Scientist: What is the target, and where does the binder sit?

Colleague: The target is a cupin, possibly a single domain of the protein. A 77-residue minibinder is modelled against a patch made mostly of its beta strands. All structures and effects on binding here come from computation, not measurement.

Scientist: The target sequence is: MVKHIMHNNNLLAIIIKKNFDIEGIHFFTPDDFSQQLAYMHHQTGKIIEPHIHNPVPRQVHFTQEVLFVRKGMLRVDFYDEEQRYLESHILEAGDIILLASGGHGFEVLEEIEMIEVKQGPYAGEKDKTRFIGAI

The starting binder, our first template, is: RLSERVGPGYASYKARYVRGDLDVEASIFRQGPDRFMLYFRVSTPEETDTLLVDLDEDEAEAALAELEALFAELEAQ

Predicted complex (target, then binder):
């Protein structure tokens, strides 16, 4: 199952639940996202031809990040651009989330292990503004 | 009504009780316009049991009443 978390026609996040399994190639992200997310399911014997990516200049203004939950349980809390609480969702082992826009916070409900892939280069303290959450 | 008691930007309910080896935590939070989630966890040194339930507004209101009674009972122990 794939969930699109929306607020006022803005895509806040895409959640791919651990039980998503559809044959073929499935692209989840709009073309202009700085993080592109897809699912691929191929049969034994599929060959993907070798390739080298060409240099392509791109402009990126906003950080997007993908989290891969390996173990545990995490509640993600979504906020709008004015730091108002919107809704929450549970992530479990095997779930993947792309955080696209808006604000978000987390509470660890069970000891968590996760991997993060995030838009670079690293921006340090300029990357985010923290605030006191409602939940 | 749960939606009337909790305005935009706030969690619906959250409580935790810890006494001795027993750790009980529960919350009800919004997952969409008319959708809520119940999170309920009971932990001891031997095991942890977690329950996640998707609820509509009426079910969330009933769950809230049951949780308030449960935590009042736990505190009275």
């Amino acid at each position: 199952m794939v969930k699109h978390i929306m607020h006022n026609n803005n895509l806040l996040a895409i959640i791919i639940k651990k039980n998503f399994d559809i044959e073929g190639i499935h692209f989840f992200t709009p073309d202009d996202f700085s993080q592109q997310l897809a699912y691929m399911h191929h049969q034994t014997g599929k060959i993907i031809e070798p390739h080298i990516h060409n240099p392509v200049p791109r402009q990126v203004h906003f950080t997007q990040e993908v989290l891969f939950v390996r173990k545990g349980m995490l509640r993600v809390d979504f906020y709008d651009e004015e730091q108002r609480y919107l809704e929450s969702h549970i992530l479990e082992a095997g779930d993947i989330i792309l955080l696209a826009s808006g604000g978000h916070g987390f509470e660890v409900l069970e000891e968590i292990e996760m991997i993060e892939v995030k838009q670079g280069p690293y921006a340090g303290e300029k990357d985010k503004t923290r605030f006191i959450g409602a939940i | 009504r749960l939606s009337e008691r909790v305005g935009p930007g706030y969690a619906s309910y959250k409580a935790r009780y810890v006494r001795g080896d027993l750790d009980v935590e529960a919350s009800i939070f919004r997952q969409g316009p008319d959708r809520f989630m119940l999170y309920f966890r009971v932990s001891t040194p031997e095991e942890t049991d977690t329950l996640l339930v998707d609820l509509d507004e009426d079910e969330a209101e009933a769950a809230l009443a049951e949780l308030e009674a449960l935590f009042a009972e736990l505190e009275a122990q």

Each variant changes the template, the best binder so far, and is compared with it. What does R30V/G32Y do?

Colleague: Binder R30 rests against target E87 and forms a backbone hydrogen bond with target S88, while G32 grazes E87. The variant underperforms badly in silico. It has no reliable pose, so contacts cannot explain why.

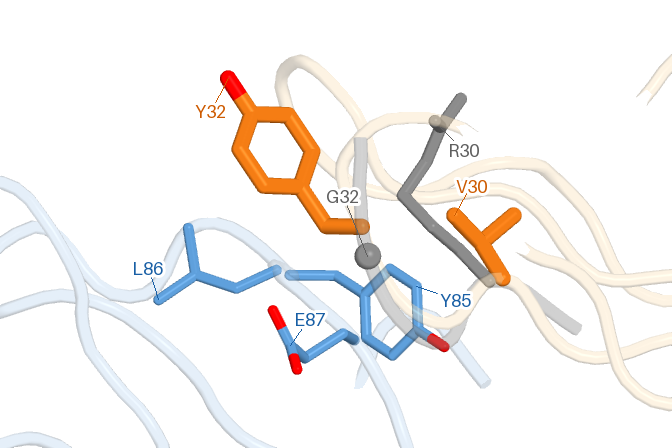
R30V/G32Y laid onto the earlier pose near target Y85, L86 and E87, with old side chains gray, new ones orange and target residues blue. The close-ups each come from a single predicted structure, whose polar contacts are dashed; the text goes by what most predictions agree on, which may be fewer bonds.

Scientist: What about S12P/S27Q?

Colleague: Neither binder serine, S12 in a loop or S27 in strand 2, has a steady contact. The pair is predicted to stabilize the complex and joins the template. P12 meets target I135, and Q27 hydrogen-bonds to target R75 and E107. Glutamine reaches farther than serine, and its amide can both donate and accept, which probably suits these opposite charges, though either change could carry the gain.

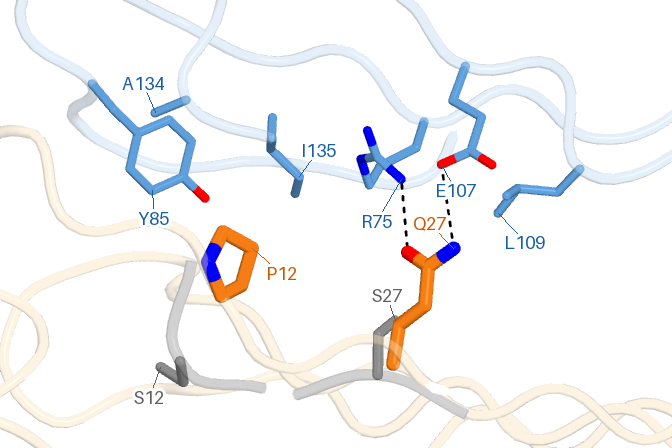
S12P/S27Q with target R75, Y85, E107 and I135.

Scientist: And R30M/P33D/E47G?

Colleague: Binder R30 touches target E87 and S88, while loop residue P33 and strand 4 residue E47 lack steady contacts. This variant outperforms in silico and becomes the template. M30 keeps the backbone bond to S88 but leaves E87, and binder P8 now meets target L86. No single change can be credited.

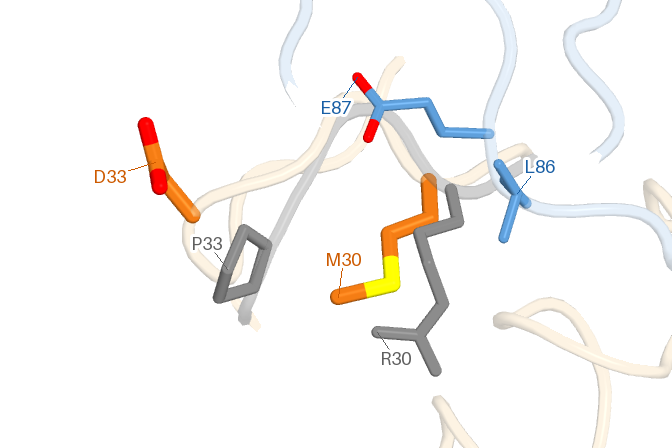
R30M and P33D with target L86 and E87.

Scientist: How does P12I fare?

Colleague: Binder P12 lies against target Y85 and I135. Replacing it is predicted to destabilize the complex. I12 finds no steady partner. Binder P8 loses target L86, binder G9 loses its backbone bond to target Y85, and binder A11 shifts from target A134 to I135. Proline's rigid ring may hold this loop in shape.

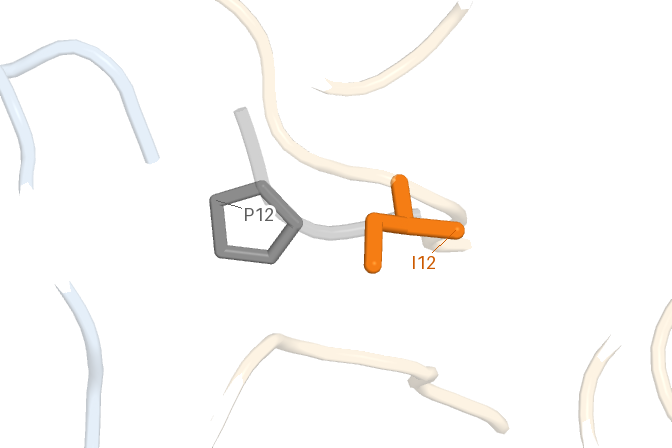
P12I, with the old binder laid onto the new pose.

Scientist: What happens with V6A/P12F/Q27L?

Colleague: Binder V6, in helix 1, brushes target Y85; P12 touches target Y85 and I135; Q27 bridges target R75 and E107. The variant underperforms by a wide margin in silico. A6 has no steady contact, F12 meets I135, and L27 meets target L109. The loop contacts of binder P8, G9 and A11 disappear again. Both that and leucine's lack of a polar group plausibly contribute.

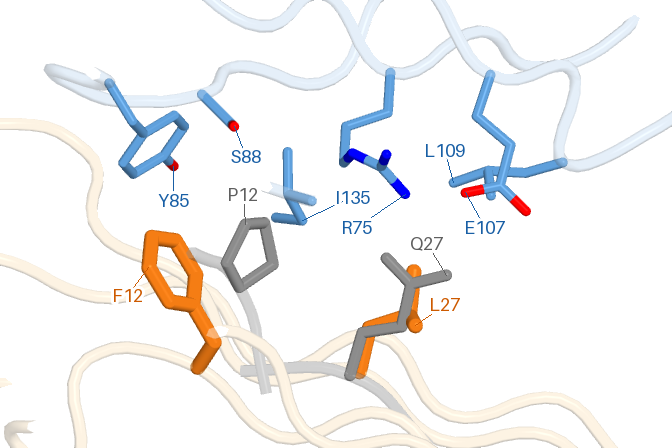
P12F and Q27L with target R75, Y85, E107, L109 and I135.

Scientist: And Q27R alone?

Colleague: This replaces the amide bonded to target R75 and E107, and is predicted to destabilize the complex greatly. R27 forms a salt bridge with E107 but brings positive charge near R75. Binder Q31 gains a hydrogen bond to target H89, while the same loop contacts vanish. A neutral side chain seems better suited to this mixed pair of charges.

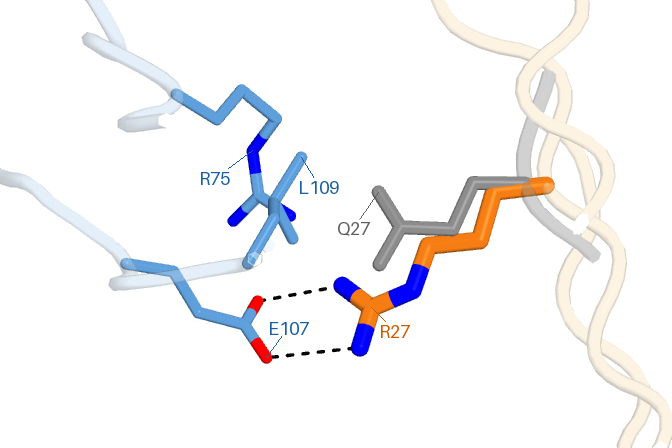
Q27R with target R75, E107 and L109.

Scientist: What about F29M/T50V?

Colleague: Binder F29, in strand 2, covers target R75, S88 and I90, and T50, in strand 4, hydrogen-bonds to target E110. The pair underperforms severely in silico. M29 keeps those partners, while V50, lacking a hydroxyl, touches target M73. Binder Q31 and Y39 gain target H89 and I90, respectively, and binder P8 loses target L86. The missing ring, hydroxyl or both may be responsible.

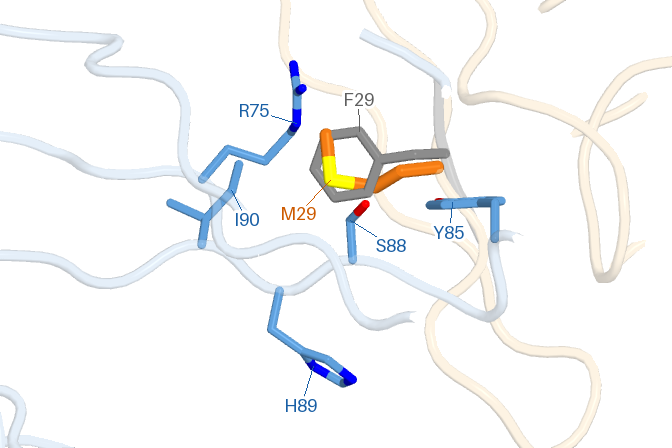
F29M with target R75, S88 and I90.

Scientist: What does L67V do?

Colleague: Binder L67 sits in helix 2 without a steady target contact. The change is predicted to stabilize the complex and enters the template. V67 has no such contact either, so the interface offers no explanation.

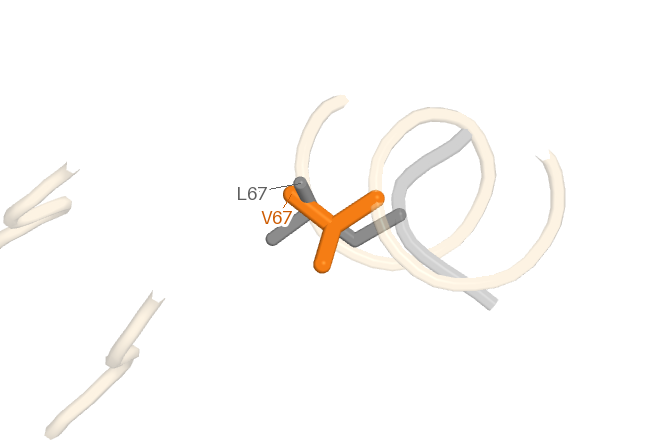
L67V, with no target residue close enough to draw.

Scientist: And P8N/M30V?

Colleague: Binder P8 now only skims target Y85 and L86, and M30 pairs with the backbone of target S88. In silico, the variant underperforms. N8 makes the same light contacts, and V30 keeps the bond and adds target E87. Binder G9 and A11 lose target Y85 and A134, perhaps because the loop loosens without proline, though the changes are not separated.

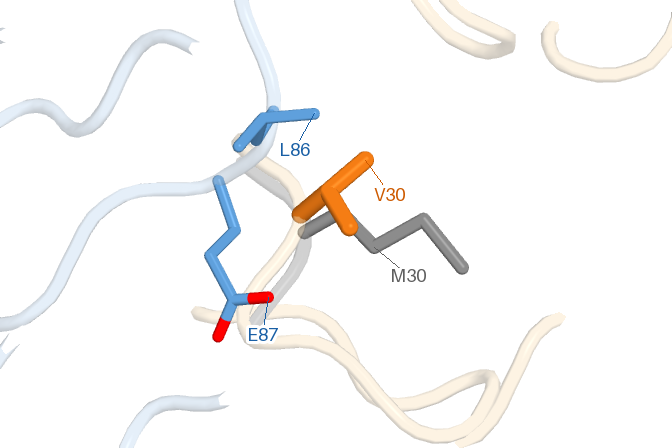
M30V with target L86 and E87.

Scientist: How about G7A/E25A?

Colleague: Binder G7, in the loop, lightly touches target Y85 and L86, and E25, in strand 2, lies near the similarly charged target E107. The pair is predicted to destabilize the complex. Neither alanine holds a contact. Removing a repulsion ought to help, so the loop may need glycine's backbone freedom, but that is uncertain.

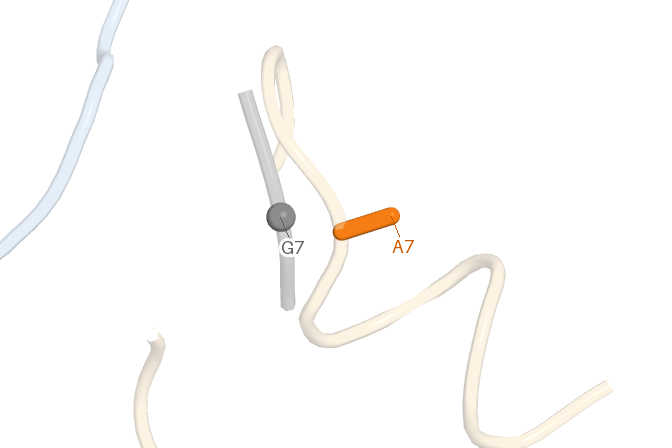
G7A, with no target residue close enough to draw.

Scientist: What happens with F29Y?

Colleague: Binder F29 sits against target R75, S88 and I90. The variant underperforms heavily in silico. Y29 has the same partners, so contacts do not explain it; the added hydroxyl may be crowded or costly to bury.

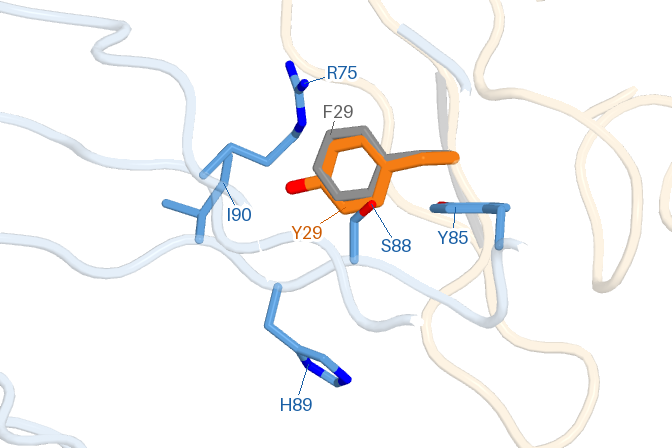
F29Y with target R75, S88 and I90.

Scientist: And Q27Y?

Colleague: Binder Q27 links target R75 and E107. Tyrosine is predicted to destabilize the complex sharply. It bonds to E107 and touches target I135, but the bond to R75 goes, and binder K14 loses both its salt bridge with E107 and its proximity to R75. The ring is probably too bulky for this polar network.

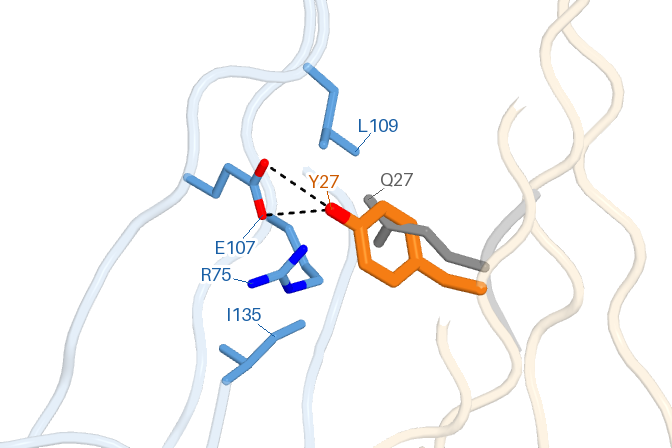
Q27Y with target R75, E107, L109 and I135.

Scientist: What about P12R?

Colleague: In this template, binder P12 rests on target R75 and Y85. Arginine underperforms in silico. It contacts target Y85, A134 and I135 and bonds to the A134 backbone, while binder F29 also reaches I135. Yet binder G9 and A11 lose their partners, suggesting that loop shape matters more than added contacts.

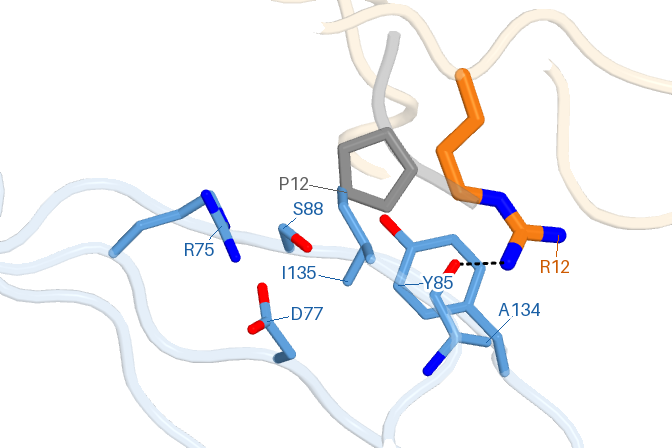
P12R with target R75, Y85, A134 and I135.

Scientist: How does F29M/M30Q fare?

Colleague: Binder F29 covers target R75, S88 and I90, beside M30's backbone bond to S88. The changes are predicted to destabilize the complex. Those contacts all persist, and binder Q31 and Y39 gain target H89 and I90, respectively. A flat ring may fit better than flexible methionine, although Q30 could share the blame.

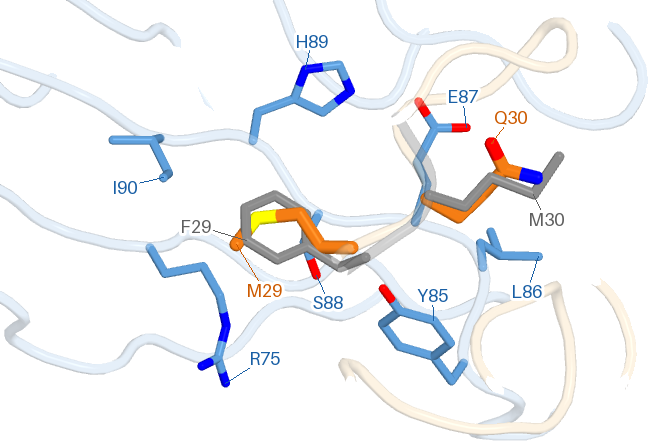
F29M/M30Q with target R75, E87, S88, H89 and I90.

Scientist: And G7F/L52N?

Colleague: Binder G7 grazes target Y85 and L86, and L52, in strand 4, nestles against target M73 and I90. This variant underperforms in silico. F7 has no steady partner, and N52 retains only M73. Binder M30 gains Y85, and binder M37 and Y39 gain I90, but the G9 and A11 loop contacts go. A disturbed loop or a polar amide on a hydrophobic patch could each explain it.

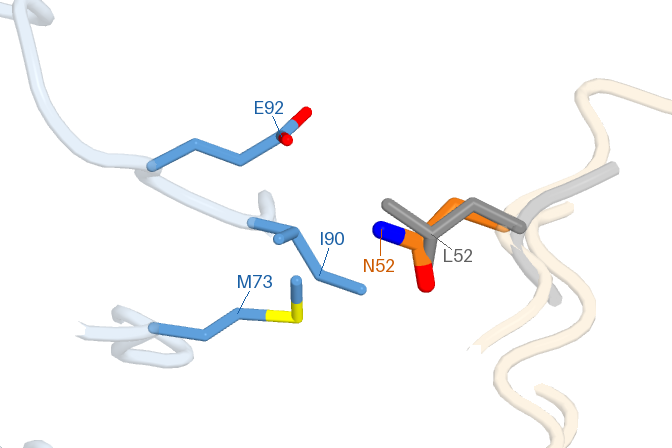
L52N with target M73, I90 and E92.

Scientist: What does Q31R/Y39F do?

Colleague: Binder Q31, in strand 2, brushes target K3, E87, S88 and H89, while Y39, in strand 3, leans on target M73 and L109. The pair is predicted to destabilize the complex strongly. R31 puts positive charge near K3, and F39 keeps both partners. Binder R41 gains a bond to the L109 backbone, and binder T50 loses M73. Repulsion is a plausible cause, but so is the lost hydroxyl.

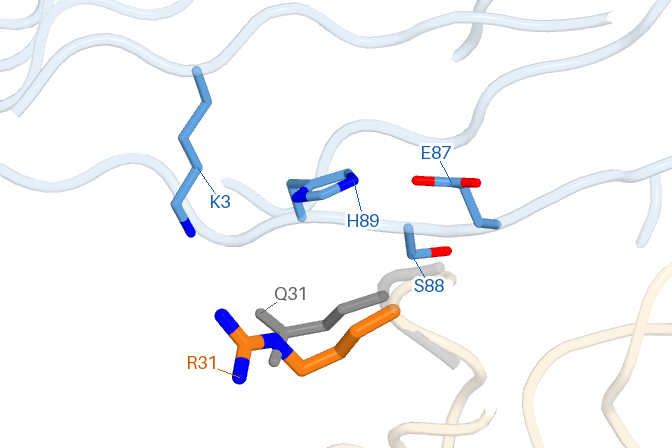
Q31R with target K3, E87, S88 and H89.

Scientist: Which design is best overall?

Colleague: The template carrying S12P/S27Q/R30M/P33D/E47G/L67V far outperforms the start in silico, with a confidently predicted interface. Its sequence is: RLSERVGPGYAPYKARYVRGDLDVEAQIFMQGDDRFMLYFRVSTPEGTDTLLVDLDEDEAEAALAEVEALFAELEAQ

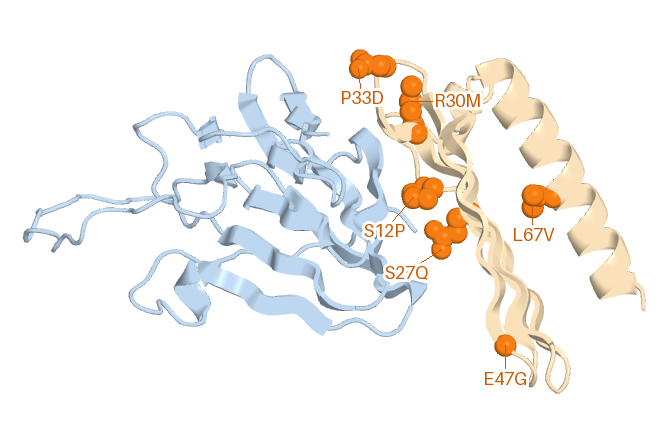
The final complex, with the target pale blue, the binder pale orange and side chains that differ from the start as orange spheres.

Scientist: So what does this target want from a binder?

Colleague: The predictions favor glutamine at binder position 27, bridging target R75 and E107 beside binder K14's salt bridge. They favor phenylalanine at 29, over target R75, S88 and I90, and proline at 12, in a loop that sets binder G9 against target Y85 and binder A11 against target A134.

The best design also pairs the backbone of its M30 with target S88, covers target M73, I90 and L109 with its Y39 and L52, and offers its T50 hydroxyl to target E110, though no variant isolates these positions.

The predictions argue against arginine or tyrosine at binder position 27, tyrosine at 29, and replacing P12. More tentatively, they disfavor replacing binder G7 or P8, making 52 polar, or placing positive charge near target K3.